Q: The target is a YdhG-like domain-containing protein: MGKSVHDLLYDIRQLGEMQFRIIEAVRAVTMETIAPLEEEVKYGGILFTSGVQFGGVFAYKEHVSVEFSQGAKLDDRYGLLEGTGKGRRHLKLRSLSDISAKKLAFYLPLALQAARNCA

The starting antibody Fv is: VH: QVQLVQSGGGVVQPGRSLKLSCLASGYDIDIFSTNWVKQRPGRGLEWIGRITGLLDRAHYNQDFKDRFTISRDKSKNTLYLQMNSLRPEDTAVYYCARTYTSSGLDWGQGTLVTVSS VL: DIQMTQSPSTLSASVGDRVTITCKASENINDYLSWYQQKPGKAPKLLIYGVKLLETGVPSRFSGSGSGTDFTLTISSLQPDDFATYYCGQNKGRLVTFGQGTKVEVK

This is the structural model for those sequences.
């Protein structure tokens, strides 16, 4: 019924080794930055919840996307978030170095706070 | 190629302090956290704590929090374990290990510390 | 704190044997489980992470399985290089804990 995270990761590795490595690093950073953290496989990716769903990570053919449910409402002082919709914003990661260069650890707690404010 | 090269061990008297070093190469210590692990002779692995990447925040096993401090110098890509008020039971090999994946650690070669009079 | 309990503590085996080591977590750790091999005088070496994902260079005779709280490391046909101590480790949240180890020794 529901796919486990490690079953999804197995499938993602078939898509590409780089996408697999980036998602594993995103999970590590997210778990170290957000506590408690719950993960759920949905929509072909991993959704992140800490009392409220605040984001997720998705592997694509050419990149990994970290999505923030209420990204439009958080302090994007670095201007690195992408997206044009009413709430959702994302970071596109094409390498491990993008995790630091695009400030993932800075945005994660802000994304959680924004999601909590809208709940 | 990731390497963690450790130094700073040796023989010290009880009550003294010692600072261990872990030189990281091949990875960005701003992305991946670095852990310290203790292993007494003939015993298992005991996690001391870690320092997380960009936020520069350390988390500790409470058994070590009052005597041990984890720090880093980003300009030298080096991690440190400051050990104070050393006791004979602190005699062990100390490892630095980076968080490599969501669950896995990649280990340095270890540094022996011997606390005896 | 999440406690990790390995069994057995010691295992005697011969080359060619199928070896199974179990690890039980005191609470759900999702897939945040890894297995390490350690030989005397050496640092631990990562074998498996994410329950069943082999690290680069690890022989295919090693496999991992399980979920939630119950996990297993299997060596399908033990080789001379496989006599060592094995540890599981969990990395859920801020704290890391290890099983007490399983020594695999010559029968």
């Amino acid at each position: 019924m529901g796919k486990s995270v490690h079953d999804l990761l197995y499938d993602i590795r078939q898509l590409g080794e780089m996408q697999f490595r980036i998602i594993e690093a995103v999970r590590a950073v997210t778990m170290e930055t957000i506590a408690p953290l719950e993960e759920e496989v949905k929509y072909g990716g991993i959704l992140f919840t800490s009392g409220v769903q605040f984001g997720g990570v998705f592997a694509y053919k050419e990149h990994v996307s970290v999505e923030f449910s209420q990204g439009a409402k958080l302090d994007d002082r670095y201007g690195l978030l992408e997206g044009t919709g009413k709430g959702r914003r994302h970071l596109k990661l094409r390498s491990l170095s993008d995790i630091s260069a695009k400030k993932l650890a800075f945005y994660l707690p802000l994304a959680l706070q924004a999601a909590r404010n809208c709940a | 190629q990731v390497q963690l090269v450790q130094s700073g061990g040796g023989v010290v008297q009880p009550g003294r302090s010692l600072k261990l070093s872990c030189l990281a190469s091949g990875y960005d210590i701003d992305i991946f956290s670095t852990n310290w692990v203790k292993q007494r002779p003939g015993r298992g692995l005991e996690w001391i704590g870690r320092i997380t990447g960009l936020l520069d925040r350390a988390h500790y096993n409470q058994d070590f929090k009052d005597r041990f401090t984890i720090s880093r110098d980003k300009s030298k890509n080096t991690l440190y374990l400051q050990m104070n008020s050393l006791r004979p039971e602190d005699t062990a090999v100390y490892y630095c290990a980076r968080t490599y994946t969501s669950s896995g650690l990649d280990w340095g070669q270890g540094t022996l510390v011997t606390v005896s009079s | 704190d999440i406690q990790m309990t390995q069994s057995p503590s010691t295992l005697s085996a011969s080359v060619g044997d199928r070896v199974t080591i179990t690890c039980k977590a005191s609470e759900n750790i999702n897939d945040y489980l890894s297995w390490y091999q350690q030989k005397p005088g050496k640092a631990p070496k990562l074998l498996i992470y994410g329950v069943k994902l082999l690290e680069t260079g690890v022989p295919s005779r090693f496999s991992g399985s399980g979920s939630g709280t119950d996990f297993t490391l299997t060596i399908s046909s033990l080789q001379p290089d496989d006599f060592a101590t094995y540890y599981c480790g969990q990395n859920k949240g801020r704290l890391v804990t290890f099983g007490q180890g399983t020594k695999v020794e010559v029968k």

Where do they meet?

A: On a mostly helical surface. VH sits against the target's Glu24, Arg27, Glu32 and Leu96 to Ser100, while VL reaches His6, Phe20, Met31 and Glu39. Numbering is sequential along each chain, and residues without a VH or VL label belong to the target. Structures and binding changes here are computed, not measured.

Q: Tell me what VL tyrosine 32 to aspartate, with VL leucine 53 to proline, does to predicted affinity.

A: Lowers it sharply. VL Tyr32 lies against Met31 and hydrogen-bonds to Glu39, while VL Leu53 grazes Phe20. The mutant has no reliable pose. Aspartate could repel Glu39 and proline could distort its loop, but their effects cannot be separated.

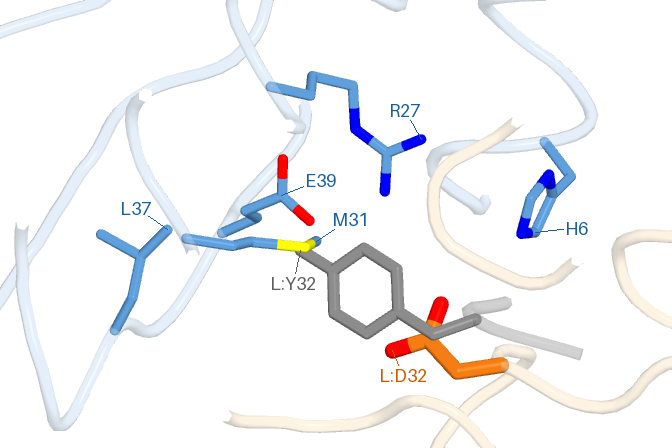
VL tyrosine 32 to aspartate near Arg27, Met31 and Glu39, with the old side chain gray, the new one orange and target residues blue. Dashes in these pictures mark polar contacts in a single prediction; the description keeps to bonds found in a majority of the models.

Q: Label VH leucine 54 to glutamine as a predicted gain, loss or neutral.

A: Gain. In CDR-H2, leucine only brushes Ala105. Glutamine rests against it and hydrogen-bonds to the Ser100 backbone, suggesting that a polar tip suits this spot. This becomes the current lead.

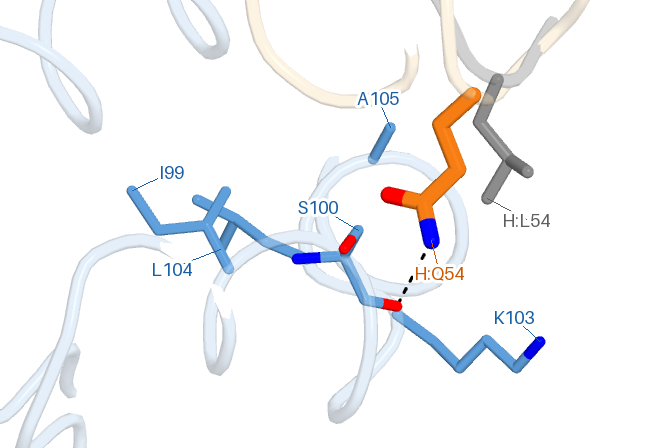
VH leucine 54 to glutamine near Ser100 and Ala105.

Q: Is VH serine 102 to alanine, with VL arginine 94 to asparagine, bad news for predicted binding?

A: No, good news. VH Ala102 in CDR-H3 gives up serine's side-chain hydrogen bonds to Glu24 and Arg27, but keeps its backbone bond to Glu24 and still leans on Arg27. In CDR-L3, VL Arg94 hardly reaches Ala35, whereas asparagine meets Glu32 and bonds to its backbone. Neither edit can be credited alone, and both join the current lead.

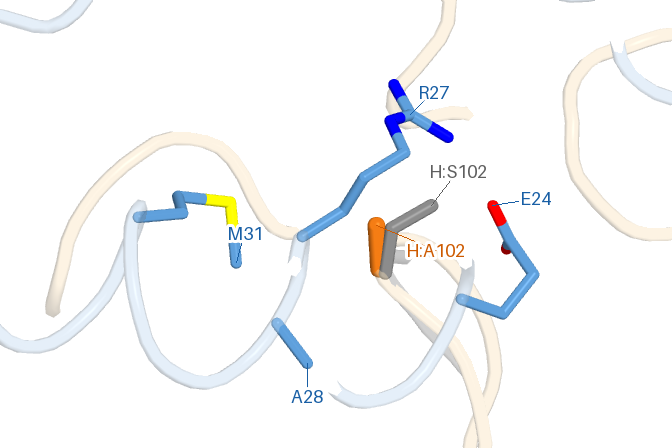
VH serine 102 to alanine near Glu24 and Arg27.

Q: Claim: VH arginine 50 to asparagine is predicted to bind better than the current lead. Agree?

A: Disagree; it scores as a weaker binder. VH Arg50 forms a salt bridge with Glu32, which the shorter, neutral asparagine cannot replace. VL Asn94 also loses its bond to Glu32. Nearby CDR-H2 residues pick up contacts, apparently too little to compensate.

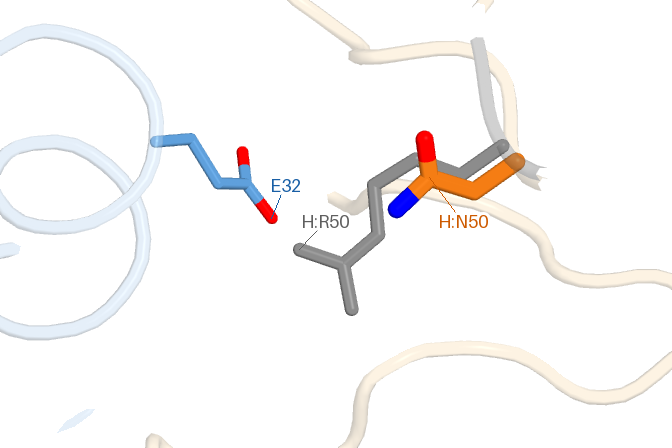
VH arginine 50 to asparagine near Glu32.

Q: What does VL leucine 53 to tyrosine do to predicted affinity?

A: Lowers it. In the current lead, this CDR-L2 leucine nestles against Leu9, Tyr10 and Phe20. Tyrosine lies against His6 instead, and the salt bridge from VL Asp31 to Arg27 disappears. The hydrophobic patch seems to suit leucine better than a bulky ring.

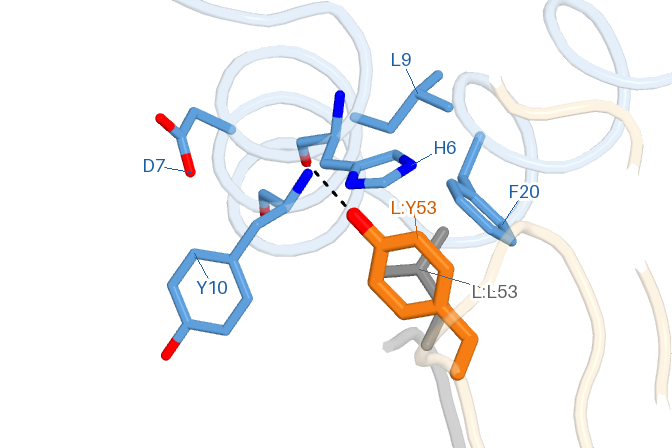
VL leucine 53 to tyrosine near His6, Leu9, Tyr10 and Phe20.

Q: VH isoleucine 31 to valine: predicted gain, loss or neutral?

A: Gain. This CDR-H1 isoleucine touches Ile99 and Ser100, and valine keeps only Ile99. However, VH Gln54 and VH Leu55 now reach Phe106, and the latter also meets Ala105. The smaller side chain may let CDR-H2 settle closer. The edit joins the current lead.

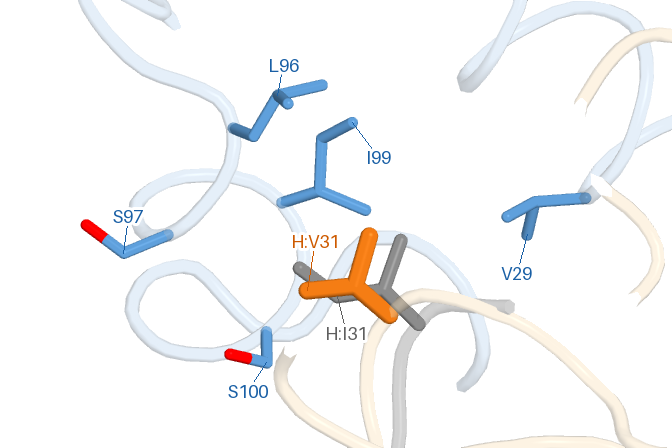
VH isoleucine 31 to valine near Ile99 and Ser100.

Q: Is VH threonine 101 to serine, with VL isoleucine 29 to valine, expected to hurt binding?

A: No, nor to help. VH Thr101 skims Glu24 and Ala28. Serine sits closer against Glu24, but VH Ala102 loses its backbone bond there, perhaps an even trade. VL position 29 has no lasting target contact either way. Neither edit is kept.

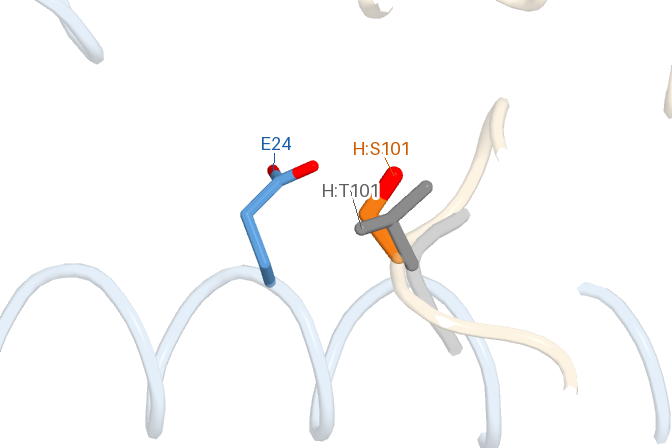
VH threonine 101 to serine near Glu24, from the mutant with VL Val29.

Q: Claim: VH threonine 101 to serine, paired with VL valine 51 to isoleucine, improves predicted binding. Agree?

A: Disagree; it is about equal to the current lead. The same exchange occurs at Glu24, and neither side chain at VL position 51 engages the target steadily. These edits are left out too.

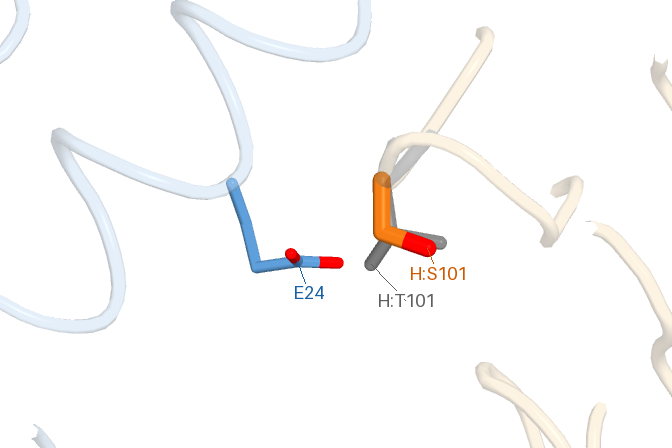
VH threonine 101 to serine near Glu24, from the mutant with VL Ile51.

Q: Tell me how VL leucine 53 to histidine affects modelled affinity.

A: Lowers it. Histidine abandons Leu9 for His6, hydrogen-bonding to its backbone, and CDR-H2 loses touch with Phe106. As with tyrosine, reaching His6 seems a poor exchange for leucine's hydrophobic contact.

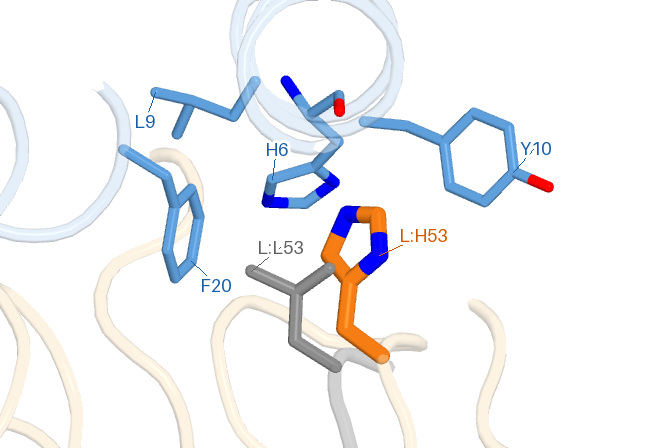
VL leucine 53 to histidine near His6 and Leu9.

Q: Label the predicted effect of VL asparagine 30 to arginine.

A: Neutral. This CDR-L1 asparagine just grazes Leu37, while arginine forms a salt bridge with Glu38. The contacts do not explain why that brings no benefit. The current lead stays.

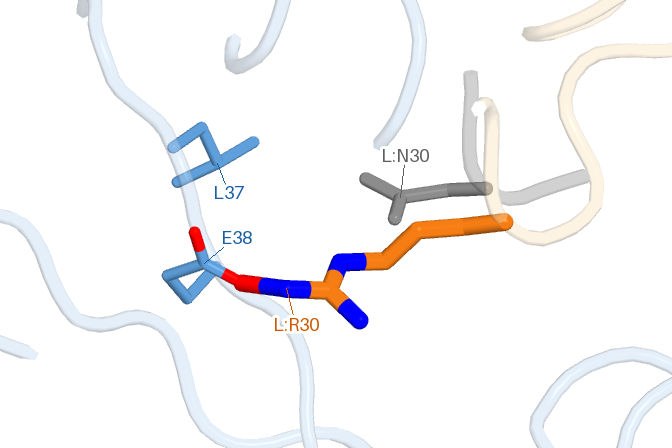
VL asparagine 30 to arginine near Leu37 and Glu38.

Q: Is VL lysine 52 to serine bad news for computed binding?

A: Neither good nor bad. Lysine lies along His6 and the shorter serine scarcely reaches it, so that contact probably contributes little. The edit is not kept.

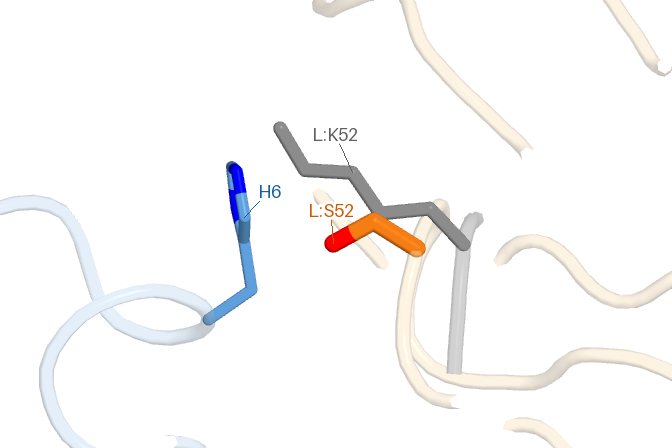
VL lysine 52 to serine near His6.

Q: Claim: VH serine 33 to leucine, with VL tyrosine 32 to isoleucine, beats the current lead in predicted binding. Agree?

A: Disagree; it is far worse, with no dependable pose. VH Ser33 hydrogen-bonds to Glu32, and VL Tyr32 to Glu39. Both replacements lack a hydroxyl for those carboxylates, though either edit could be responsible.

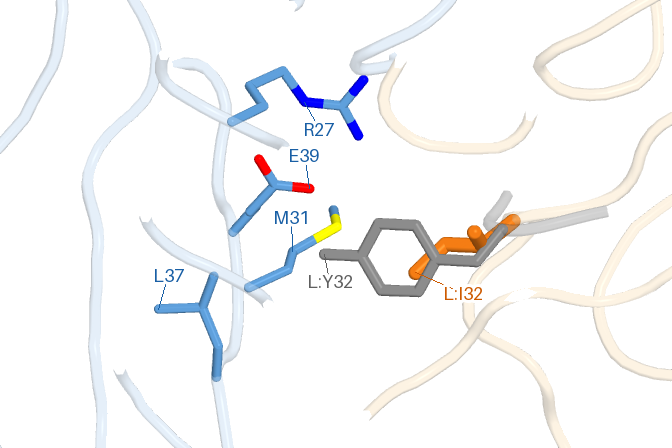
VL tyrosine 32 to isoleucine near Met31 and Glu39.

Q: What do VH serine 33 to valine and VL asparagine 91 to serine do to predicted affinity?

A: Lower it greatly. Valine loses the bond to Glu32 and merely brushes Ala28, while VL position 91 loses its faint contact with Met31. The pose shifts, breaking the bonds from VH Asp28 and VH Gln54 to Ser100. The missing VH hydroxyl is again a suspect, but is never tested alone.

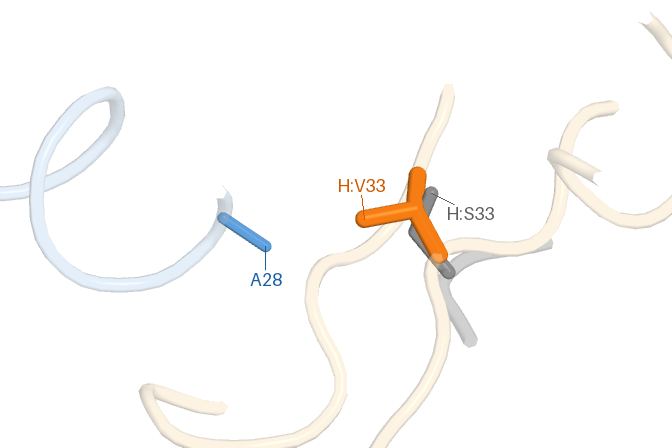
VH serine 33 to valine near Ala28, with the old binder laid onto the new pose.

Q: VL lysine 92 to methionine: predicted gain, loss or neutral?

A: Neutral. Both side chains only skim Met31 from CDR-L3, so the charge seems unimportant here. The current lead stays.

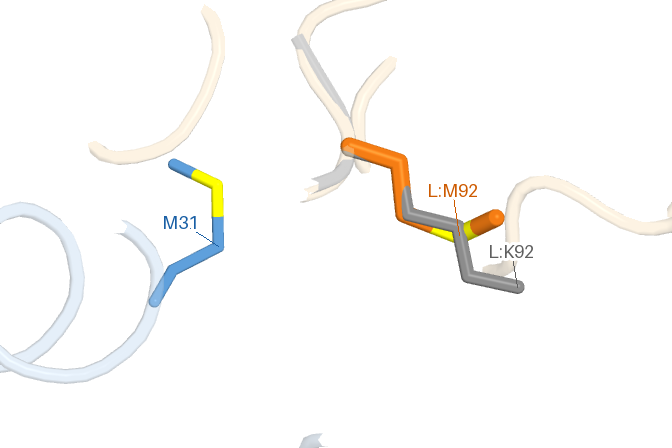
VL lysine 92 to methionine near Met31.

Q: Which design comes out best overall?

A: The one carrying VH Val31, VH Gln54, VH Ala102 and VL Asn94. It has a confidently modelled interface and is predicted to bind far better than the start: VH: QVQLVQSGGGVVQPGRSLKLSCLASGYDIDVFSTNWVKQRPGRGLEWIGRITGQLDRAHYNQDFKDRFTISRDKSKNTLYLQMNSLRPEDTAVYYCARTYTASGLDWGQGTLVTVSS VL: DIQMTQSPSTLSASVGDRVTITCKASENINDYLSWYQQKPGKAPKLLIYGVKLLETGVPSRFSGSGSGTDFTLTISSLQPDDFATYYCGQNKGNLVTFGQGTKVEVK

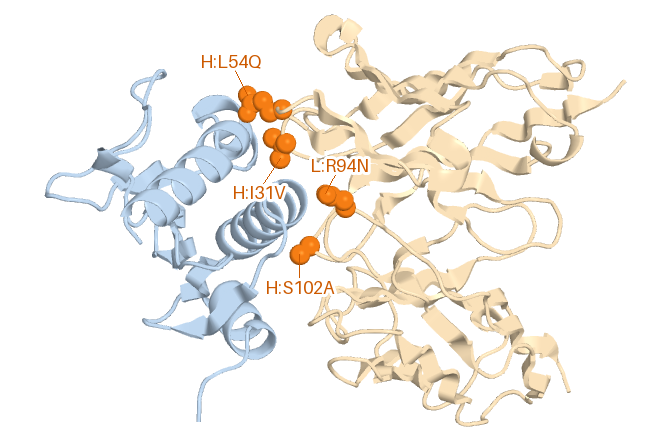
The final complex, with the target pale blue, the binder pale orange and side chains that differ from the start as orange spheres.

Q: What does this target want from a binder?

A: The predictions favor hydrogen-bond donors and positive charge facing its glutamates: VH Arg50 at Glu32 and, judging from paired edits, VH Ser33 at Glu32 and VL Tyr32 at Glu39. They favor polar VH Gln54 at the Ser100 backbone, compact VH Val31 at Ile99, and aliphatic VL Leu53 at Leu9. Alanine suffices at VH position 102, at least alongside VL Asn94.

They disfavor removing the VH Arg50 charge, placing polar rings at VL position 53, and combinations that strip the hydroxyl side chains from VH position 33 or VL position 32. The substitutions tried at VL positions 30, 52 and 92 make little predicted difference, even when one adds a salt bridge.